The starting design is a 78-residue minibinder that lays its first strand alongside a strand of its target, the Methylomicrobium protein required for attachment to host cells. All structures and binding effects here are computed, not measured, and may be mistaken.

Target sequence: MTNTWVIAADHTRARVFQTESSSAPLEEIDTLIHEEGRMHDRDITSDLPGKVKNPGGLGGGHAFEQETDPKKHEADVFAAGIVHYLEQARNANRFDRLIVVADPSVLGLIRRHMPGPLNSLVSLELDKNLAGMTAAEIRSHLPEYLPR

Starting binder: QPSYETLTMRWPPDDGNVNTSVDGKPVRIRVEPEELKPGEEVPIDPDSVTSSENVDVLGVRAYLDENGRLVVKIPKKQ

Co-folded model of the target and the binder:
């Protein structure tokens, strides 16, 4: 009856899980990849201390009153992409309840982009990075009965 | 650094209980409406917390956020 989606995200990816009941296991159904985050994890040989390919593709030249950390900007763009994906799924009636699990920084960025209708489906938020765990492990970090 | 797990959920809980887990172990916290004051983070009575010894029950705190949702902060013992 209730179709629940669980989003487990970190700075490099957002994994999307589904379950049909409060006690059923999670089924992974999608993964959203943050390409910029993966580039920062590039350590193919030893360390790479000076091989930063950072062209400043920020395009900007924008005057800025706020210091914008490029990593925070990329994380913000990724969070917006997660929200956009979720909004498309909501419009397609893919879920009735949403649970978001992410470390505080990613969770805060996701919250910032959530429109009211999508946010109204969020029943639980956990400020934990579980994105590297198996579906069974992630499920064990959630309440036995998922809150409405 | 002290380690906390934080959850945010709709207020009030269905039966007055917040059910969650910390490090895979169940935690149940009873939150009475009278304990919460708007705009104020309050300590939860340790006797209202059921957990394994991985939770510092003396440090459990809760508040209502600006959207009226329940936020519970659950410190871990280390």

Binder Thr6 and Thr8 pair backbone to backbone with target Asp127 and Glu125, while binder Leu7 rests on target Leu124 and Leu126. Just beyond that strand, binder Arg10 reaches target Ser120 and Arg148. The binder's second strand passes target His141.

The first candidate has glutamate in place of Leu7, which sits on the target leucine pair, and arginine in place of Thr20, which grazes target Leu126, His141 and Pro143. Its predicted affinity is seemingly far lower than the starting design's. No reliable complex emerges. Burying a charge against leucines is a plausible cause, though the mutations are not separated.

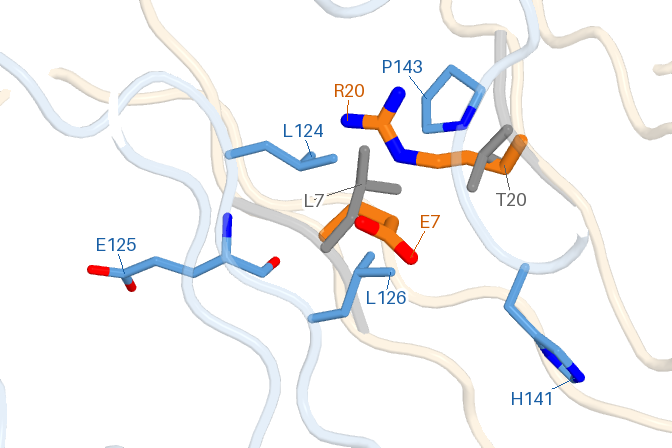
Glutamate in place of Leu7 and arginine in place of Thr20, overlaid on the earlier pose near target Leu124, Leu126 and His141, with old side chains gray, new ones orange and target residues blue. Only one of the repeated predictions is pictured each time, with dashes for its possible hydrogen bonds; the text counts only contacts that most of the models share.

Next comes tyrosine in place of Arg10, which hydrogen-bonds to the backbones of target Ser120 and Arg148 and leans on the latter. Introduced into this binder, it is a large predicted setback for binding. The binder finds no dependable position, perhaps because a rigid ring cannot reach backbone oxygens as a flexible, positive side chain can.

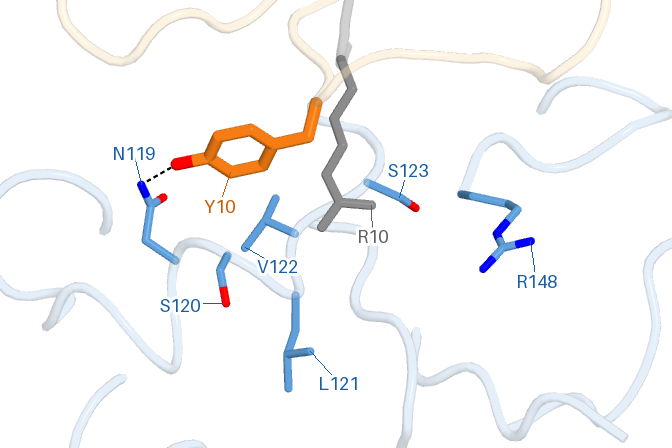
Tyrosine in place of Arg10, beside target Ser120, Val122 and Arg148.

Another candidate combines tyrosine in place of Glu5, phenylalanine in place of Leu7, valine in place of Thr8 and methionine in place of Arg69. Binder Glu5 and Arg69 form salt bridges with target Lys128 and Glu125 respectively, Leu7 covers the target leucines, and Thr8 hydrogen-bonds to target Arg111. Given these mutations, the variant is expected to fall far short of the current lead, still the starting design. Its placement is uncertain, and the loss of polar partners may contribute.

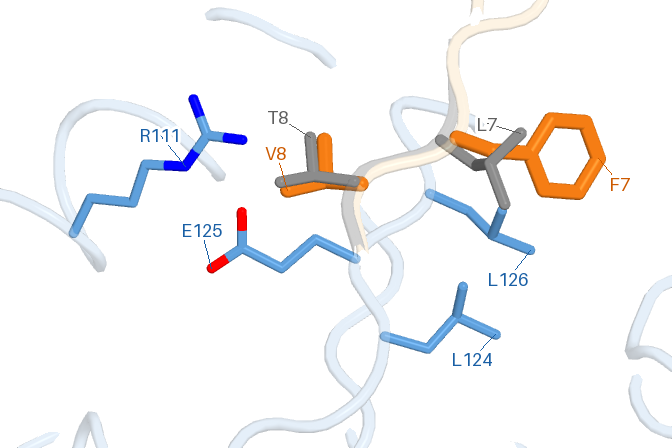
Valine in place of Thr8 and phenylalanine in place of Leu7, overlaid on the earlier pose near target Arg111, Leu124, Glu125 and Leu126.

Isoleucine in place of Thr8 alters only the residue bonded to target Arg111 and the Glu125 backbone. From what the model says, it likely diminishes binding severely, leaving no trustworthy pose. Both side chains are branched and suit strands, so the missing hydroxyl or added bulk is the likelier problem.

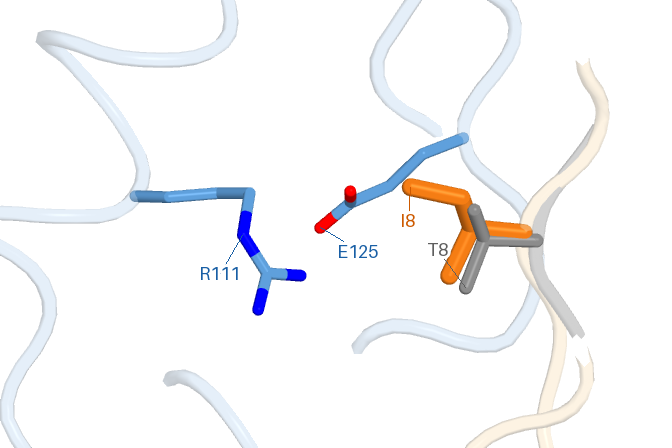
Isoleucine in place of Thr8, beside target Arg111 and Glu125.

Lysine in place of Arg10 revisits the contacts with target Ser120 and Arg148. In silico, affinity is about on par with the current lead, which stays. Lysine keeps the bond to the target Ser120 backbone and loses target Arg148, suggesting that a long, positive hydrogen-bond donor suffices.

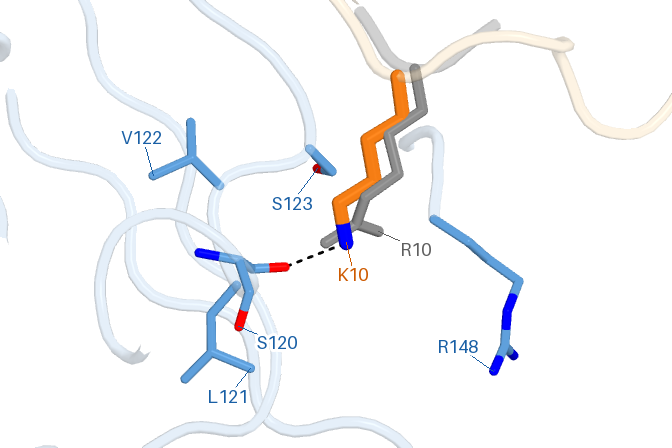
Lysine in place of Arg10, near target Ser120 and Arg148.

The next candidate has leucine in place of Arg10, glutamine in place of Ser21 and histidine in place of Asp23. Binder Arg10 holds target Ser120 and Arg148, Ser21 bonds to the backbones of target Ser140 and His141, and Asp23 brushes that histidine. Modelled affinity appears far lower than the current lead's. No convincing pose results. Leucine's inability to donate a side-chain hydrogen bond is one possible cause.

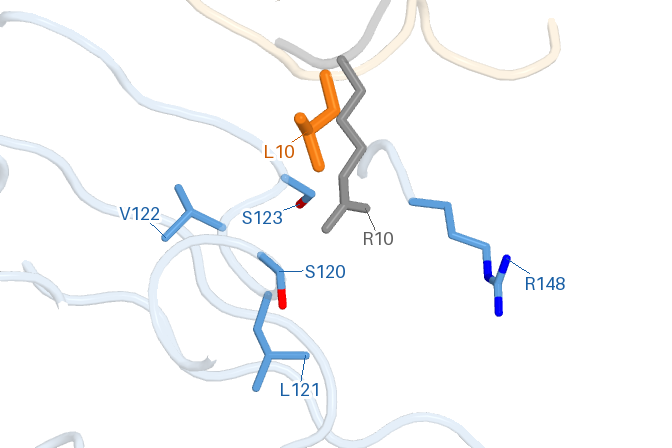
Leucine in place of Arg10, near target Ser120, Val122 and Arg148.

Methionine in place of Leu7 and tyrosine in place of Thr8 change neighbors that contact the target's leucine pair, Arg111 and Glu125. Together they are a major setback for computed binding. The docking is unresolved, though the result fits the idea that binder position 8 tolerates bulk poorly.

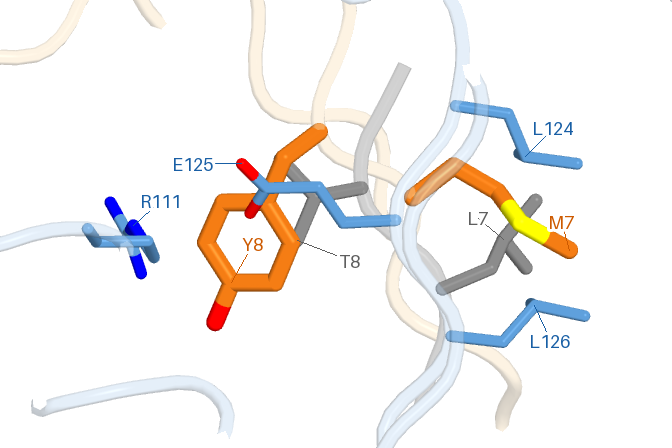
Tyrosine in place of Thr8 and methionine in place of Leu7, with target Arg111, Leu124, Glu125 and Leu126.

Aspartate in place of Thr8 comes with asparagine in place of Asp14 and serine in place of Thr20. Binder Thr8 bonds to target Arg111 and Glu125, whereas Asp14 only skims target Arg148 and Thr20 is similarly peripheral. This variant is expected to bind far more weakly than the current lead, and has no credible pose. Aspartate favors strands poorly and might repel target Glu125, but its effect is not isolated.

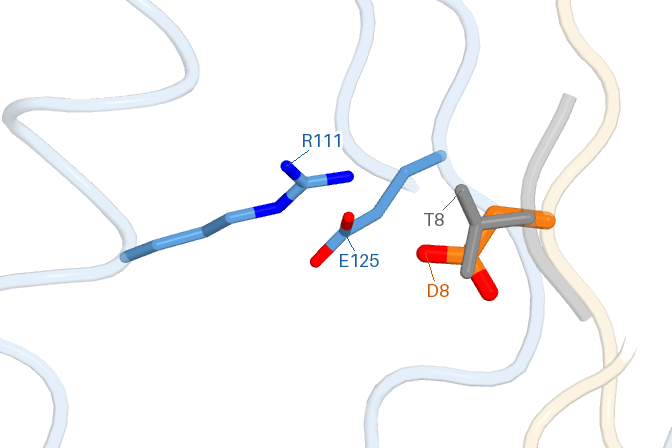
Aspartate in place of Thr8, overlaid on the earlier pose beside target Arg111 and Glu125.

Alanine in place of Ser21 changes a residue that rests on target His141 and bonds to the backbone there and at target Ser140. According to the model, it likely enhances binding, and this candidate becomes the current lead. The hydrogen bonds disappear while the packing remains. Possibly they never repaid the cost of taking the hydroxyl out of water.

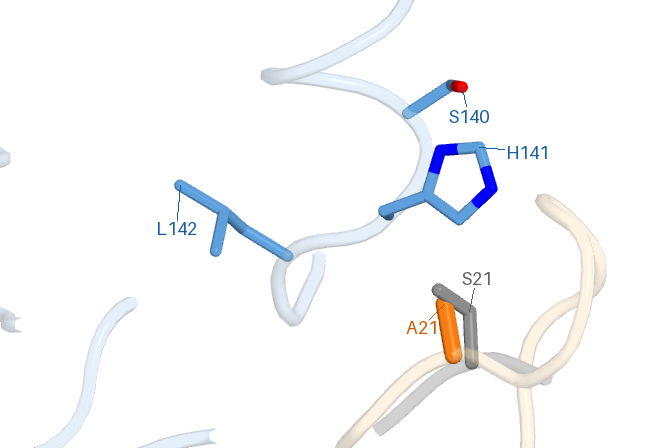
Alanine in place of Ser21, with target Ser140, His141 and Leu142.

On that background come arginine in place of Asp14, glycine in place of Ala21 and asparagine in place of Arg69. The old residues respectively graze target Arg148, rest on target His141 and pair with target Glu125 near Arg111. Computed affinity declines steeply relative to the current lead. Without a reliable complex, charge repulsion, a loosened strand and a lost salt bridge all remain possible causes.

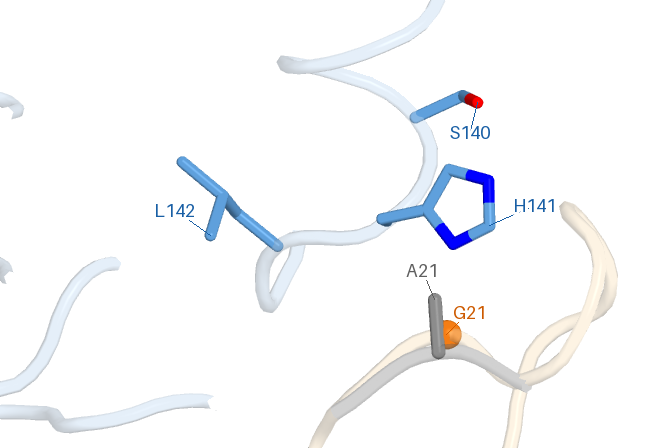
Glycine in place of Ala21, with target Ser140, His141 and Leu142.

Another candidate carries leucine in place of Met9, tyrosine in place of Trp11, aspartate in place of Asn19 and leucine in place of Val31. Binder Met9 lies against target Pro147, Asn19 skims target Pro143, and the others make no lasting contact. Predicted affinity is seemingly higher, and all four mutations enter the current lead. Binder Leu9 only brushes target Ser123 and Leu124, while binder Asp14 gains a bond to the target Arg148 backbone. These shifts single out no mutation.

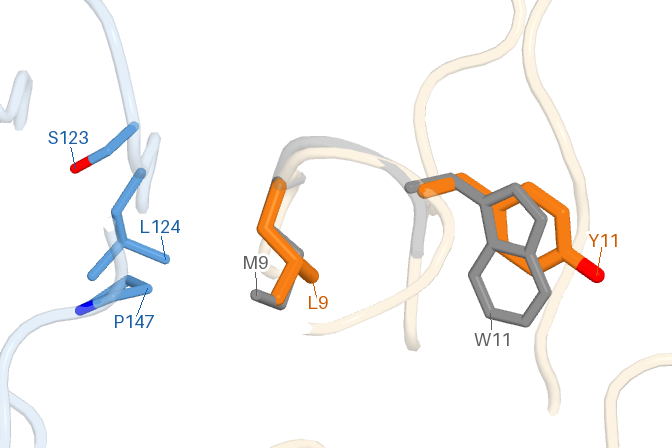
Leucine in place of Met9 and tyrosine in place of Trp11, with target Ser123, Leu124 and Pro147.

Isoleucine in place of Thr8 returns, with phenylalanine in place of Lys76. Binder Thr8 now shows only its backbone pairing with target Glu125, and Lys76 sits near the like charge of target Lys128. In this binder, the pair is a large predicted setback, with no settled pose. This echoes isoleucine alone and hints that threonine matters beyond its earlier bond to target Arg111.

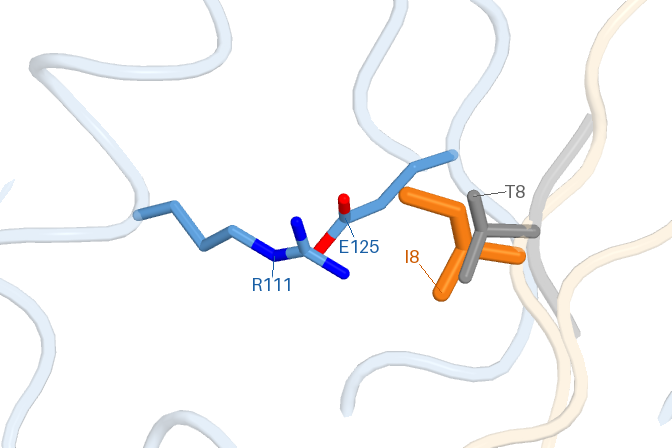
Isoleucine in place of Thr8, near target Arg111 and Glu125.

Proline in place of Arg30 and asparagine in place of Glu32 affect residues without persistent target contact. Given both, the variant is expected to surpass the current lead by a wide margin, and it takes over. Neither new residue engages the target. Elsewhere, binder Thr6, Leu9 and Arg10 gain contacts with target Asp127, Pro147 and Val122 respectively. Binder Arg10 and Asp14 lose contacts with target Arg148, and binder Arg69 no longer crowds target Arg111. An adjustment of the fold is conceivable, but direct contacts do not explain the gain.

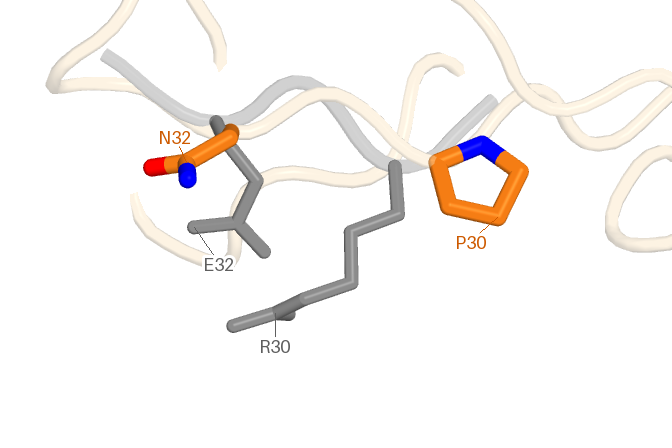
Proline in place of Arg30 and asparagine in place of Glu32, with no target residue near enough to draw.

Next are isoleucine in place of Glu5, glutamate in place of Leu58 and glutamate in place of Lys76. Binder Glu5 forms a salt bridge with target Lys128, Lys76 lies near that same positive charge, and Leu58 has no regular target partner. The model indicates that the set likely enhances binding, so it joins the current lead. Binder Ile5 nestles against target Leu126 and Lys128, binder Leu7 gains packing on that leucine, and binder Glu76 takes over the salt bridge. Broader nonpolar contact and repulsion turned to attraction may both help.

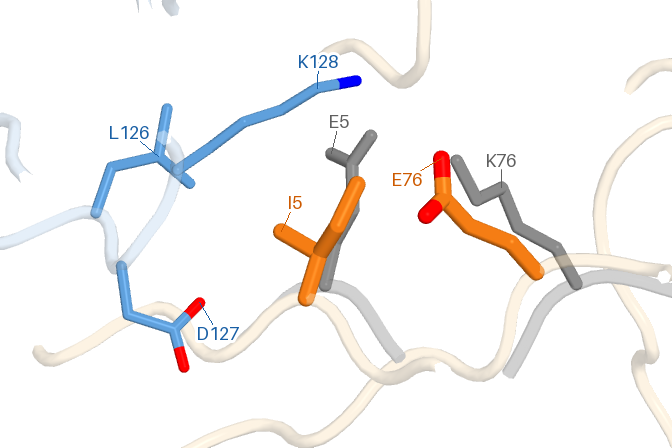
Isoleucine in place of Glu5 and glutamate in place of Lys76, with target Leu126, Asp127 and Lys128.

Glutamine in place of Tyr4, which grazes target Asp127, accompanies proline in place of Leu9, which rests on target Leu124 and Pro147. In silico, affinity drops far below the current lead's. No dependable arrangement emerges. Proline lacks a backbone amide hydrogen and may distort the pairing strand.

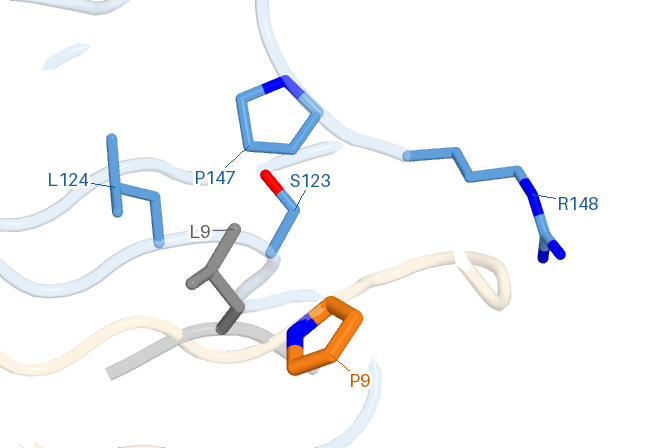
Proline in place of Leu9, overlaid on the earlier pose near target Leu124 and Pro147.

A further candidate has tyrosine in place of Thr6, methionine in place of Leu7, glutamine in place of Tyr11 and tryptophan in place of Glu76. The old residues contact the target at Asp127, the leucine pair, Arg148 and Lys128 respectively. Predicted affinity seems far lower than the current lead's. Backbone pairing survives, binder Met7 also reaches target Pro143, and binder Thr20 bonds to the target His141 backbone. However, position 6 loses its side-chain bond to target Asp127, position 76 its salt bridge, and binder Ile5 its contact with target Leu126. Those losses may outweigh the additions.

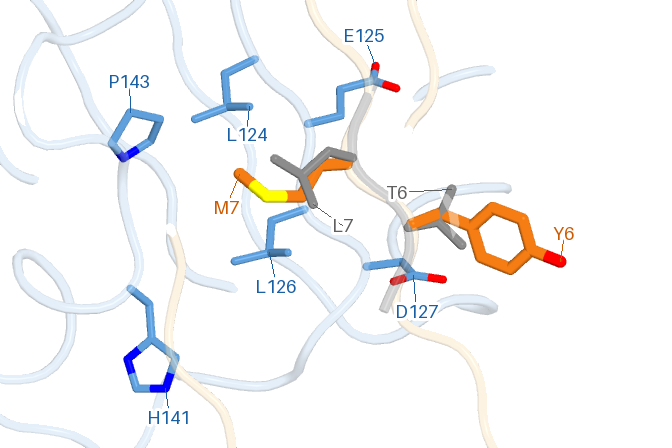
Tyrosine in place of Thr6 and methionine in place of Leu7, with target Leu124, Leu126, Asp127 and Pro143.

The best design overall carries Ile5, Leu9, Tyr11, Asp19, Ala21, Pro30, Leu31, Asn32, Glu58 and Glu76. It is predicted to bind far better than the start, with a confidently modelled interface.

Final binder: QPSYITLTLRYPPDDGNVDTAVDGKPVRIPLNPEELKPGEEVPIDPDSVTSSENVDVEGVRAYLDENGRLVVKIPEKQ

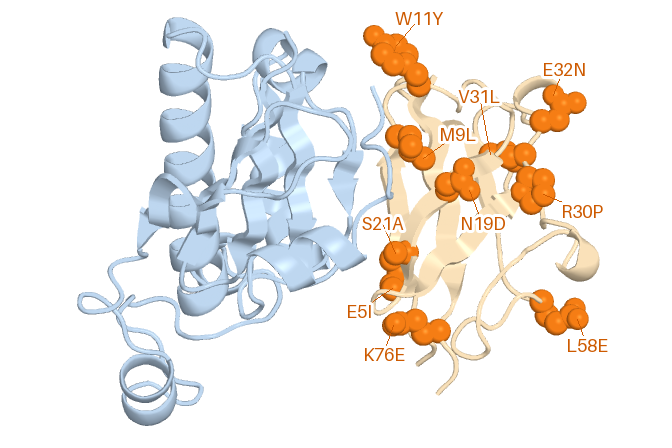
The final complex, with the target pale blue, the binder pale orange and side chains that differ from the start as orange spheres.

The predictions favor a binder whose residues 6, 8 and 10 pair with the backbone of target Asp127, Glu125 and Ser123. Threonine suits positions 6 and 8, with the firmer evidence at 8, and arginine or lysine suits position 10. Aliphatic side chains at binder positions 5, 7 and 9 cover target Leu124, Leu126 and Pro147, while alanine at 21 fits against target His141. Around this core, binder Asp23 and Glu76 complement target Lys128, and binder Tyr11 and Asp14 meet target Arg148. Positions outside the interface, such as 30 and 32 together, can matter greatly.

The predictions disfavor isoleucine at binder position 8 and tyrosine at 10. Less directly, because the mutations come in groups, they argue against other replacements of Thr8, charge at 7, proline within the pairing strand, and trading the polar contacts at 6 and 76 for aromatic bulk.